# Shaping a minibinder against a type III restriction enzyme

The target is the Res subunit of a type III restriction enzyme from Actinomycetes, possibly just one domain of it. Its binding site offers two strands and the helices and loops around them.

Target sequence: MEPGRDLHSRAFAGEWRRYQQQALDAFDADVARGDNRSYLVLPPGAGKTMIGLEAARRVGRRTLVLVPNTAVQAQWAAAWDTRFSPPDPSAPGCGTDRALTAAMNVLTYQSLAVIDGETDATVRRAILRTRDRQALLGLLHPNGRALIERAASLGPWTLVLDECHHLLATWGALVGALLSVLGHGRR

Starting binder, 66 residues: MDYIIHIKSVKLSKKLIKKLIKLLKEFYKKKGIPPKAILFENGELFVISNQEEAYDIIKEFTEKNK

This is the structural model for those sequences.
Amino acid sequence: MEPGRDLHSRAFAGEWRRYQQQALDAFDADVARGDNRSYLVLPPGAGKTMIGLEAARRVGRRTLVLVPNTAVQAQWAAAWDTRFSPPDPSAPGCGTDRALTAAMNVLTYQSLAVIDGETDATVRRAILRTRDRQALLGLLHPNGRALIERAASLGPWTLVLDECHHLLATWGALVGALLSVLGHGRR
Amino acid sequence: MDYIIHIKSVKLSKKLIKKLIKLLKEFYKKKGIPPKAILFENGELFVISNQEEAYDIIKEFTEKNK
């Protein structure tokens, strides 16, 4: 089944709170206008996981969620499987491995094997601006390069970046830049 | 084209939320575009934007004011 058909076949189990519905309505308007990115800032307890999954579901593309650790990874995956159940109960659940074969995938930022936090903000910023395929790939451990190259061949993607800490935004930006650069050459 | 969703949670006092709203309104006024911030009267902050600069304003404000 195509990833978009899978995502769109599901529905959130429950009802959205008023502010969640307002947020999703605003997100839908941005998508309808042809935007390709959204920035969502939520209060604590607003349902960040559920809102992120629903937004991705509505976009209807193969999705990769990046999260800070494996406990959060398990929470997002369980939320997808239990709150966004498919009509066919035998349909595949959330993917949490590097195969990226599911419609909805949740990985940690660390699974991308970014060269450790010794990269300073100045160097990371300059590298993100180069758009040089070789320079960007060089920031990843070899295992991460293989993963990103595989991901780029499977595009287009929805990328959901759970940025619970400001330091993770750099890793998400690198992933987004790499997917764009590697995917662009195949289109 | 890929779609990128940046999502985070932020907790601020009601006083700080009011200050942040003023900063965001000024940003959108300078850009000449309508603001997209969604706010609840009980002091909870909820913002959706397609503007990276608005997201950066929130990040820097949060860091500065904890």

All structures and effects come from a structure prediction model, and real binding may differ. Each design is compared with the baseline, the best binder so far. Swapped residues are the binder's; their contact partners are the target's.

## Design 1: alanine in place of His6, threonine in place of Ser49

His6, in the binder's first strand, touches target Tyr39 and Leu161; Ser49, in its third, pairs backbones with Tyr39. Do these side chains matter?

Prediction: Binding is essentially unchanged, and the baseline stays. Ala6 loses Leu161 while Thr49 adds packing on Tyr39, effects that may be small or may cancel.

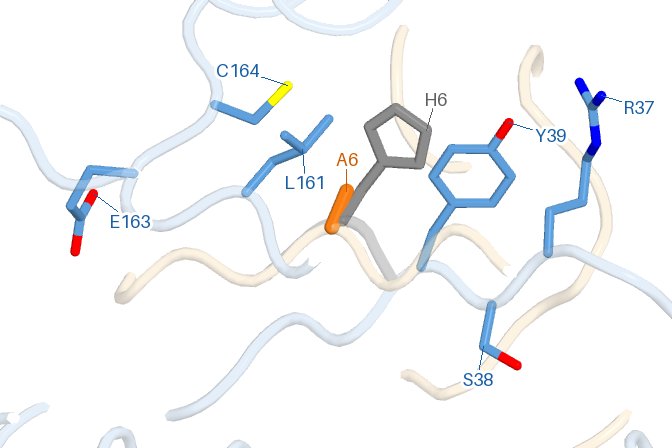
Alanine in place of His6 near target Tyr39 and Leu161, with the old side chain gray, the new orange and target residues blue. Only one of the repeated predictions is pictured each time, with dashes for its possible hydrogen bonds; the description keeps to bonds found in a majority of the models.

## Design 2: methionine in place of Ile4, lysine in place of Val10

In the first strand, Ile4 touches target Arg37 and Leu161, and Val10 touches Val41. How do longer side chains fare?

Prediction: The calculation disfavors them. Met4 additionally reaches Leu159 and Gly176, but Lys10 leaves Val41. Losing that nonpolar contact may outweigh the extra reach.

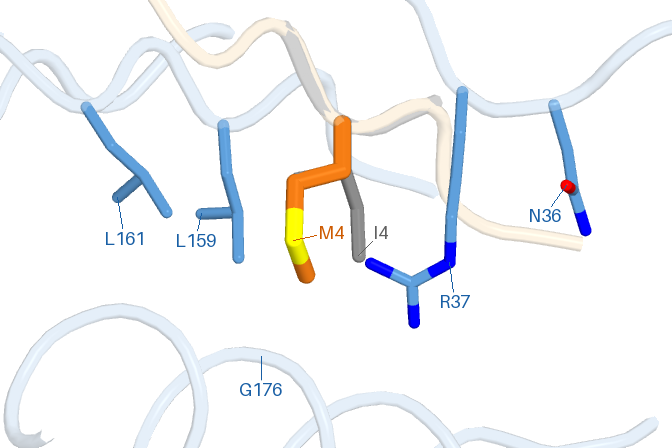
Methionine in place of Ile4, near target Leu159, Leu161 and Gly176.

## Design 3: arginine in place of both Ile7 and Asn50

First-strand Ile7 rests against target Leu40, Leu42 and Lys48; loop residue Asn50 hydrogen-bonds to Asp35. What do two positive charges do?

Prediction: A large loss, with no reliable binding arrangement. Arg7 would put charge among leucines and beside a lysine, making it the likelier cause.

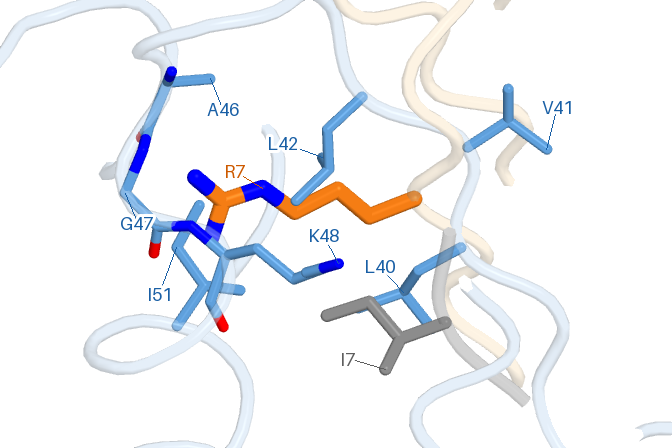
Arginine in place of Ile7, overlaid on the baseline pose near target Leu40, Leu42 and Lys48.

## Design 4: phenylalanine in place of Asn50, proline in place of Glu52

Asn50 bonds to target Asp35, and Glu52, in the second helix, touches Tyr39. Can nonpolar residues serve here?

Prediction: This design binds more weakly. Pro52 keeps Tyr39, but Phe50 leaves Asp35 and only grazes Tyr39. The missing hydrogen bond or proline's backbone constraint could be responsible.

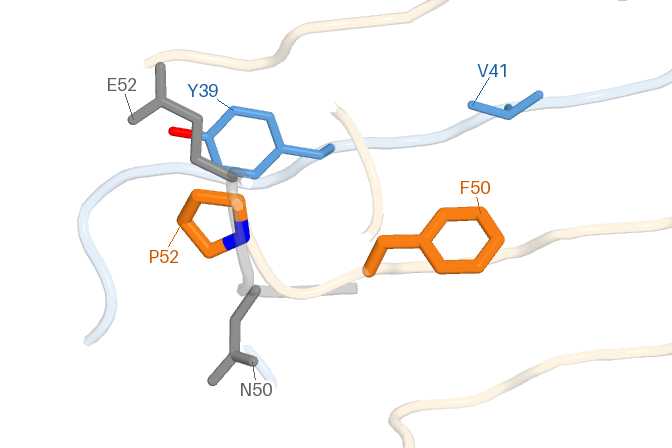
Phenylalanine in place of Asn50 and proline in place of Glu52 near target Tyr39 and Val41, with the old binder overlaid on the new pose.

## Design 5: glutamine in place of Ile4, isoleucine in place of Glu52

Ile4 touches target Arg37 and Leu161, and Glu52 touches Tyr39. What follows from exchanging their polarities?

Prediction: Binding is impaired. Ile52 still meets Tyr39, whereas Gln4 loses Leu161, suggesting that an amide suits this nonpolar neighbor poorly.

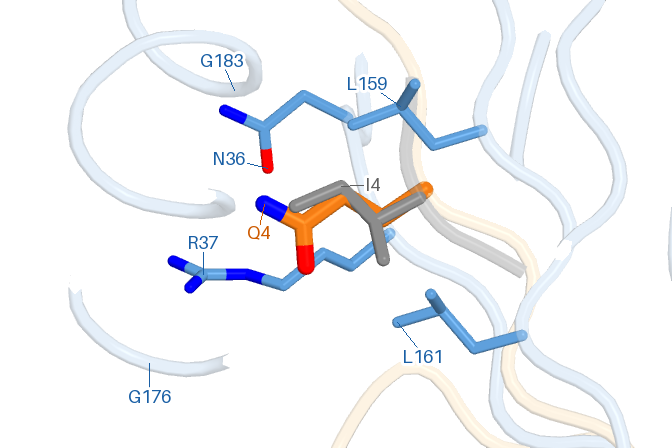
Glutamine in place of Ile4, near target Arg37 and Leu161.

## Design 6: arginine in place of Val10, leucine in place of Ser49

Val10 lies against target Val41, while Ser49 makes only backbone contact with Tyr39. Does added bulk help?

Prediction: It is a far poorer binder. Arg10 loses Val41, as lysine did, and Leu49 gains nothing. Binder Ile48 and Glu52 also lose contacts, so the larger side chains may disturb the fit.

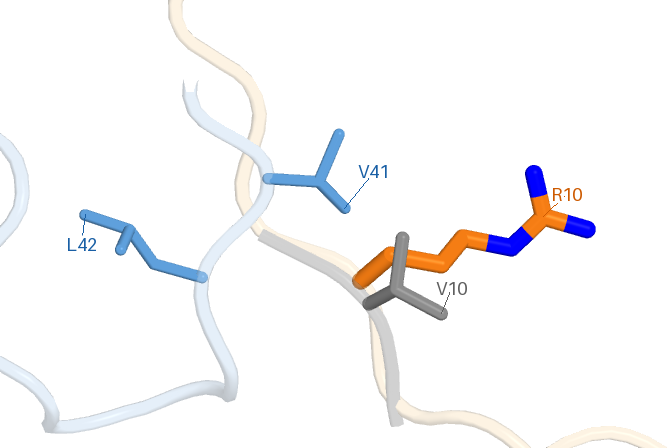
Arginine in place of Val10, near target Val41 and Leu42.

## Design 7: phenylalanine in place of Tyr3, leucine in place of Lys59

First-strand Tyr3 sits among target Phe27, Val31, Val59 and residues 35–37, hydrogen-bonding to Ser38. Lys59, in the second helix, has no lasting target contact. What happens without the hydroxyl and the charge?

Prediction: Binding improves, and both swaps enter the baseline. Phe3 keeps the ring's contacts and packs against Ser38 without the hydrogen bond. This partly nonpolar pocket may prefer a plain ring, though Leu59, still without steady contact, could help indirectly.

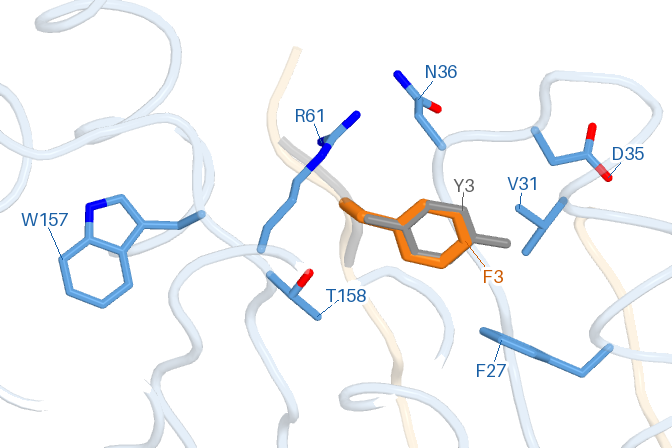
Phenylalanine in place of Tyr3, near target Phe27, Val31 and Asp35.

## Design 8: threonine in place of Asn50, isoleucine in place of Tyr55

Asn50 bonds to target Asp35. Tyr55, in the second helix, touches Tyr39 and Val41 and hydrogen-bonds to Glu163. Will compact, branched residues do?

Prediction: The pair is strongly disfavored. Thr50 touches Asp30 and Asp35 without hydrogen bonding, Ile55 keeps only Tyr39, and binder His6 loses its bond to Glu163. These polar links probably help secure the binder.

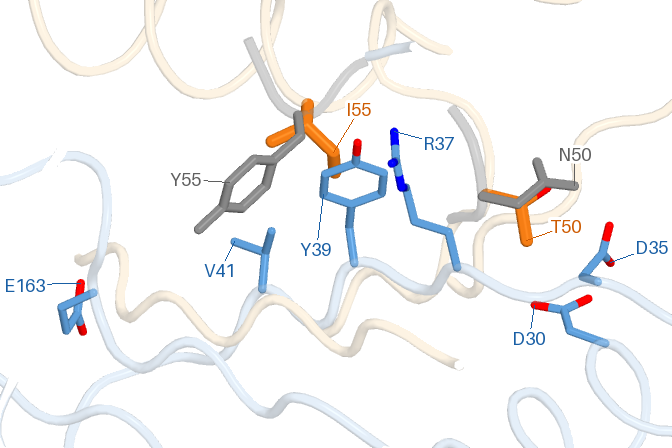
Threonine in place of Asn50 and isoleucine in place of Tyr55, near target Asp35, Tyr39 and Glu163.

## Design 9: glutamine in place of Ile4, phenylalanine in place of Val10

Ile4 now touches target Arg37, Leu159, Leu161 and Gly176; Val10 touches Val41. How does an amide paired with a ring perform?

Prediction: The result is a loss. Phe10 retains Val41, but Gln4 gives up Leu161 and Gly176. This echoes design 5, although neither design isolates glutamine.

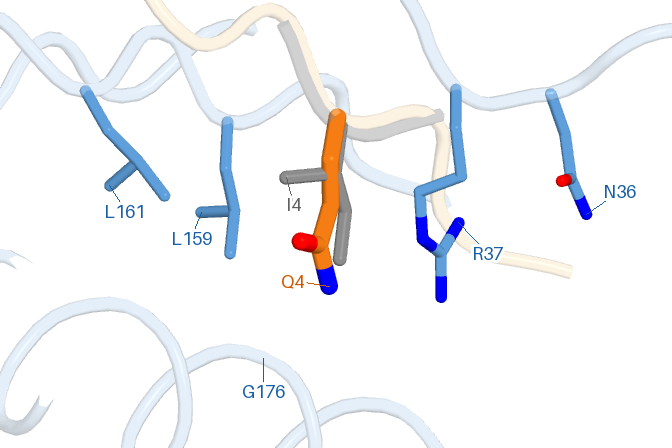
Glutamine in place of Ile4, near target Leu159, Leu161 and Gly176.

## Design 10: lysine in place of Ile5, methionine in place of Ser9

In the first strand, Ile5 nestles against target Phe27, Ala55, Thr158 and Val160; Ser9 brushes Leu42, Pro43 and Lys48. Is there room for longer chains?

Prediction: Binding is severely impaired, and the model cannot place the binder confidently. Burying lysine's charge in a hydrophobic pocket is the likeliest explanation.

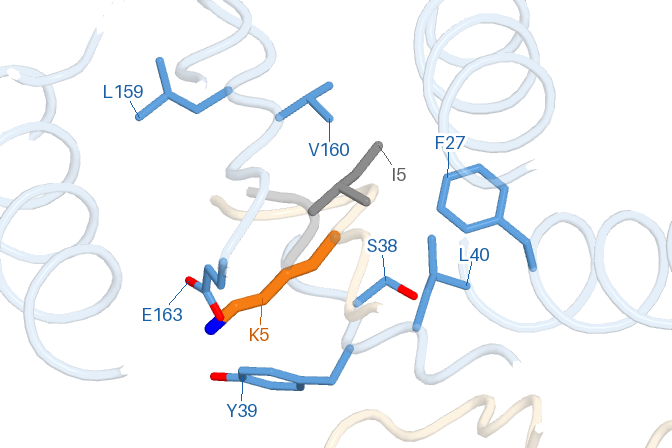
Lysine in place of Ile5, overlaid on the baseline pose near target Phe27 and Val160.

## Design 11: alanine in place of both His6 and Lys8

His6 touches target Tyr39 and Leu161 and hydrogen-bonds to Glu163, whose backbone also bonds to first-strand Lys8. Is strand pairing alone enough?

Prediction: The design binds much more weakly. Strand pairing survives and Ala6 reaches Cys164, but Leu161 contact and both Glu163 bonds disappear. Ala6 was tolerated in design 1, on an earlier baseline, so Ala8 or the combination may be responsible.

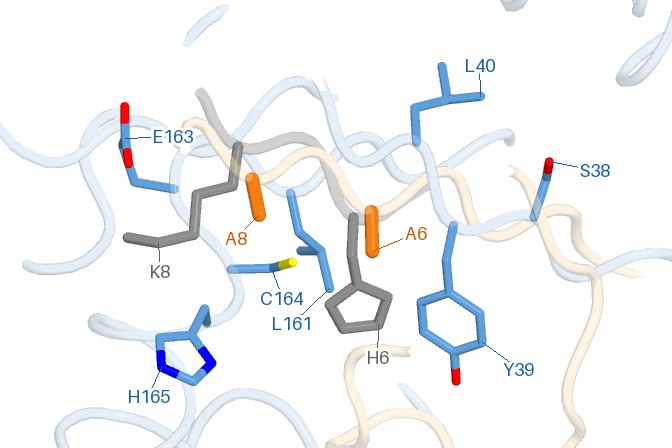
Alanine in place of His6 and Lys8, near target Tyr39, Leu161 and Glu163.

## Design 12: aspartate in place of Ile7, isoleucine in place of Leu45

Ile7 meets target Leu40, Leu42 and Lys48; third-strand Leu45 skims residues 41–43. What does a negative charge near Lys48 do?

Prediction: A large loss, leaving the binder's placement uncertain. Since arginine fared similarly, position 7 probably needs a nonpolar side chain.

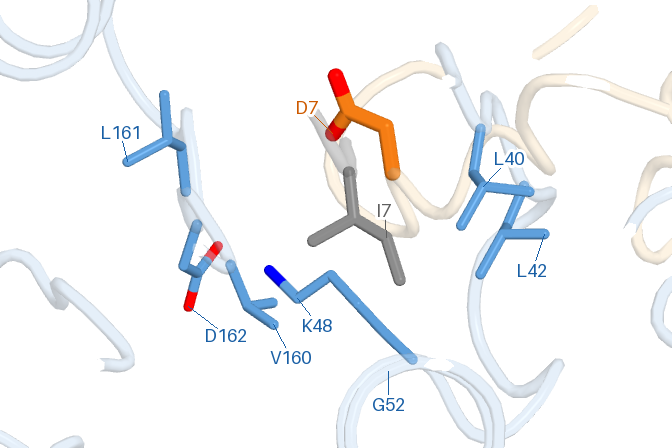
Aspartate in place of Ile7, overlaid on the baseline pose near target Leu40, Leu42 and Lys48.

## Design 13: glutamine in place of Glu41, glycine in place of Tyr55

Second-strand Glu41 forms a salt bridge with target Arg18, and Tyr55 spans Tyr39, Val41 and Glu163. Are the charge and ring dispensable?

Prediction: The calculation strongly disfavors this design. Gln41 trades the bridge for contact with Tyr19, and Gly55 scarcely reaches Tyr39. Besides removing contacts, glycine may loosen the helix.

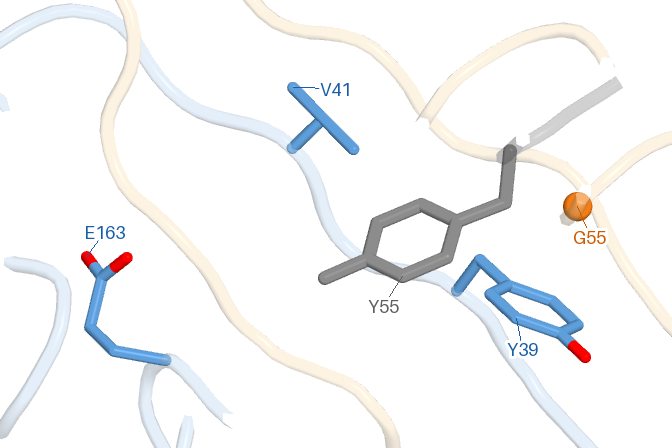
Glycine in place of Tyr55, near target Tyr39, Val41 and Glu163.

## Design 14: glutamine in place of Phe40, alanine in place of Ser49

Second-strand Phe40 lightly touches target Tyr19, and Ser49 pairs backbones with Tyr39. Do such modest contacts leave room for change?

Prediction: This is a poorer binder. Gln40 has no steady partner, and Ala49 keeps the pairing. These small differences do not clearly explain the loss.

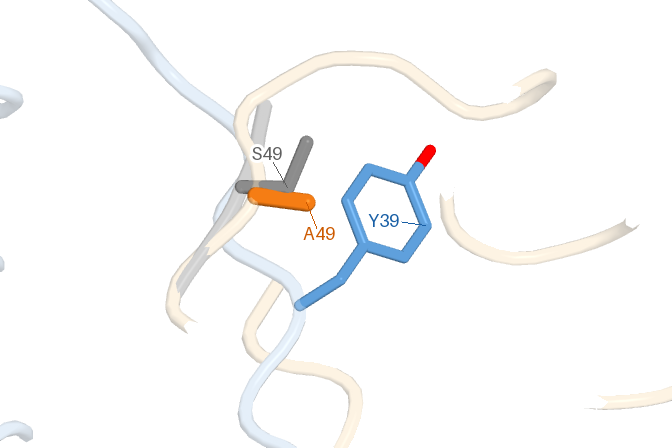
Alanine in place of Ser49, beside target Tyr39.

## Design 15: arginine in place of His6, leucine in place of Glu44

His6 hydrogen-bonds to target Glu163, and third-strand Glu44 touches Pro43. How do a cation and a nonpolar chain compare?

Prediction: Binding weakens, even though Arg6 forms a salt bridge with Glu163 and Leu44 keeps Pro43. Binder Ile4 loses Leu159 and Leu161, which may cost more than the bridge provides.

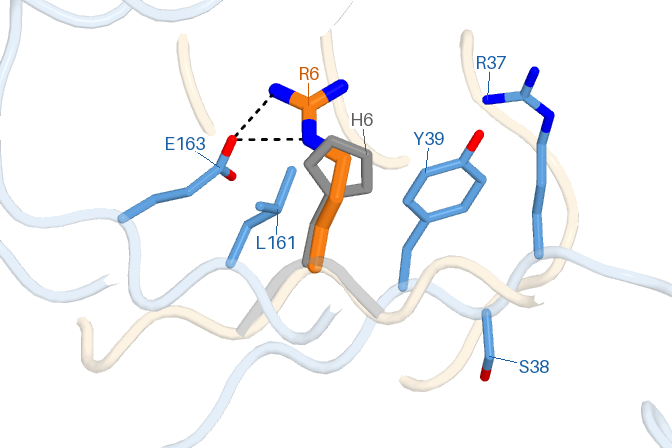
Arginine in place of His6, near target Tyr39, Leu161 and Glu163.

## Design 16: serine in place of Phe3, leucine in place of Glu41

Phe3 occupies the pocket by target Phe27, Val31 and Val59, while Glu41 pairs with Arg18. What follows from replacing both?

Prediction: Binding is greatly impaired, with no dependable model of the complex. Serine would leave the pocket mostly empty, and leucine cannot form the salt bridge; either may contribute.

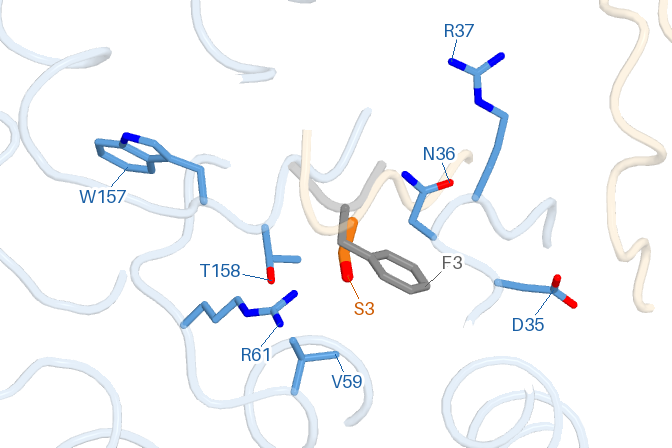
Serine in place of Phe3, near target Asp35, Arg37 and Val59.

## Design 17: methionine in place of Ile5, valine in place of Glu41

Ile5 fits against target Phe27, Ala55 and Val160, and Glu41 pairs with Arg18. Will two nonpolar replacements suit?

Prediction: The loss is large, and no convincing arrangement emerges. Position 5 may need isoleucine's strand-favoring, branched shape, but removing Glu41 confounds that reading.

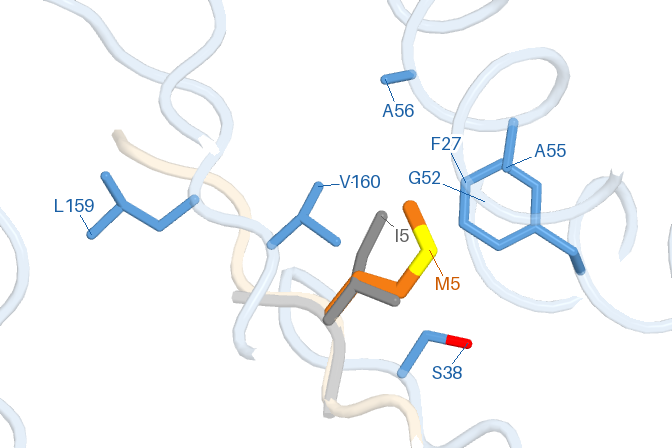
Methionine in place of Ile5, near target Phe27, Ala55 and Val160.

## Design 18: glutamate in place of Met1, threonine in place of Ser49

Terminal Met1 touches target Asn36 and bonds through its backbone to Arg61; Ser49 pairs with Tyr39. What do an acid and an extra methyl group do?

Prediction: The design binds more tightly, and both swaps are kept. Glu1 loses Asn36 but retains the Arg61 bond, and Thr49 adds packing on Tyr39. That packing or attraction to Arg61 may help, though Glu1 forms no salt bridge and Thr49 brought no net gain in design 1.

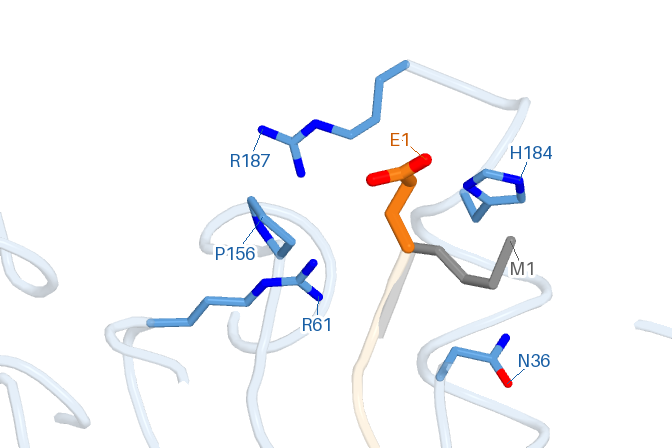
Glutamate in place of Met1, near target Asn36 and Arg61.

## The resulting binder

Design 18 is the best overall, carrying Glu1, Phe3, Thr49 and Leu59. It is predicted to bind much more tightly than the starting binder, with a confidently modelled interface.

Final sequence: EDFIIHIKSVKLSKKLIKKLIKLLKEFYKKKGIPPKAILFENGELFVITNQEEAYDIILEFTEKNK

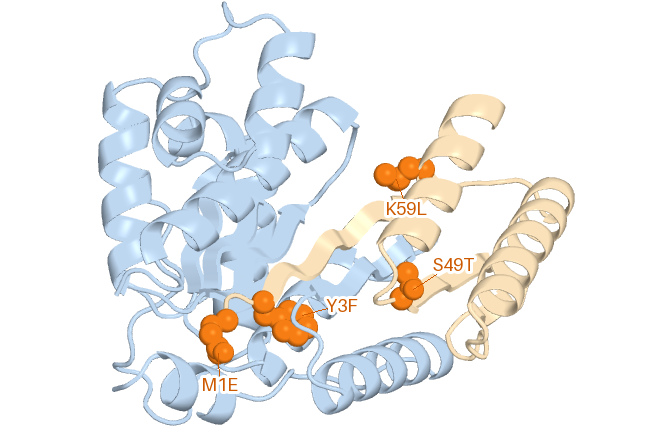
The final complex, with the target pale blue, the binder pale orange and side chains that differ from the start as orange spheres.

## What this target wants

The predictions favor a binder whose first strand pairs with two target strands, along residues 36–42 and 157–163, and whose third strand pairs with Tyr39 and Val41. Because swaps came in pairs, individual preferences remain inferences.

Nonpolar binder side chains appear to carry the interface: phenylalanine at 3 and isoleucine at 5 and 7 in their pockets, Ile4 against target Leu161, and Val10 against target Val41. Unswapped binder Phe46 and Ile48 add packing on the target helix spanning Tyr19 to Phe27.

Around this core, the calculation favors keeping binder Tyr55 and the His6–Lys8 pair at target Glu163, binder Asn50 at target Asp35, and binder Glu41 at target Arg18. Binder position 49 suits serine or threonine.

The predictions argue against charge at binder positions 5, 7 and 10, glutamine at 4, and small replacements for the rings at 3 and 55.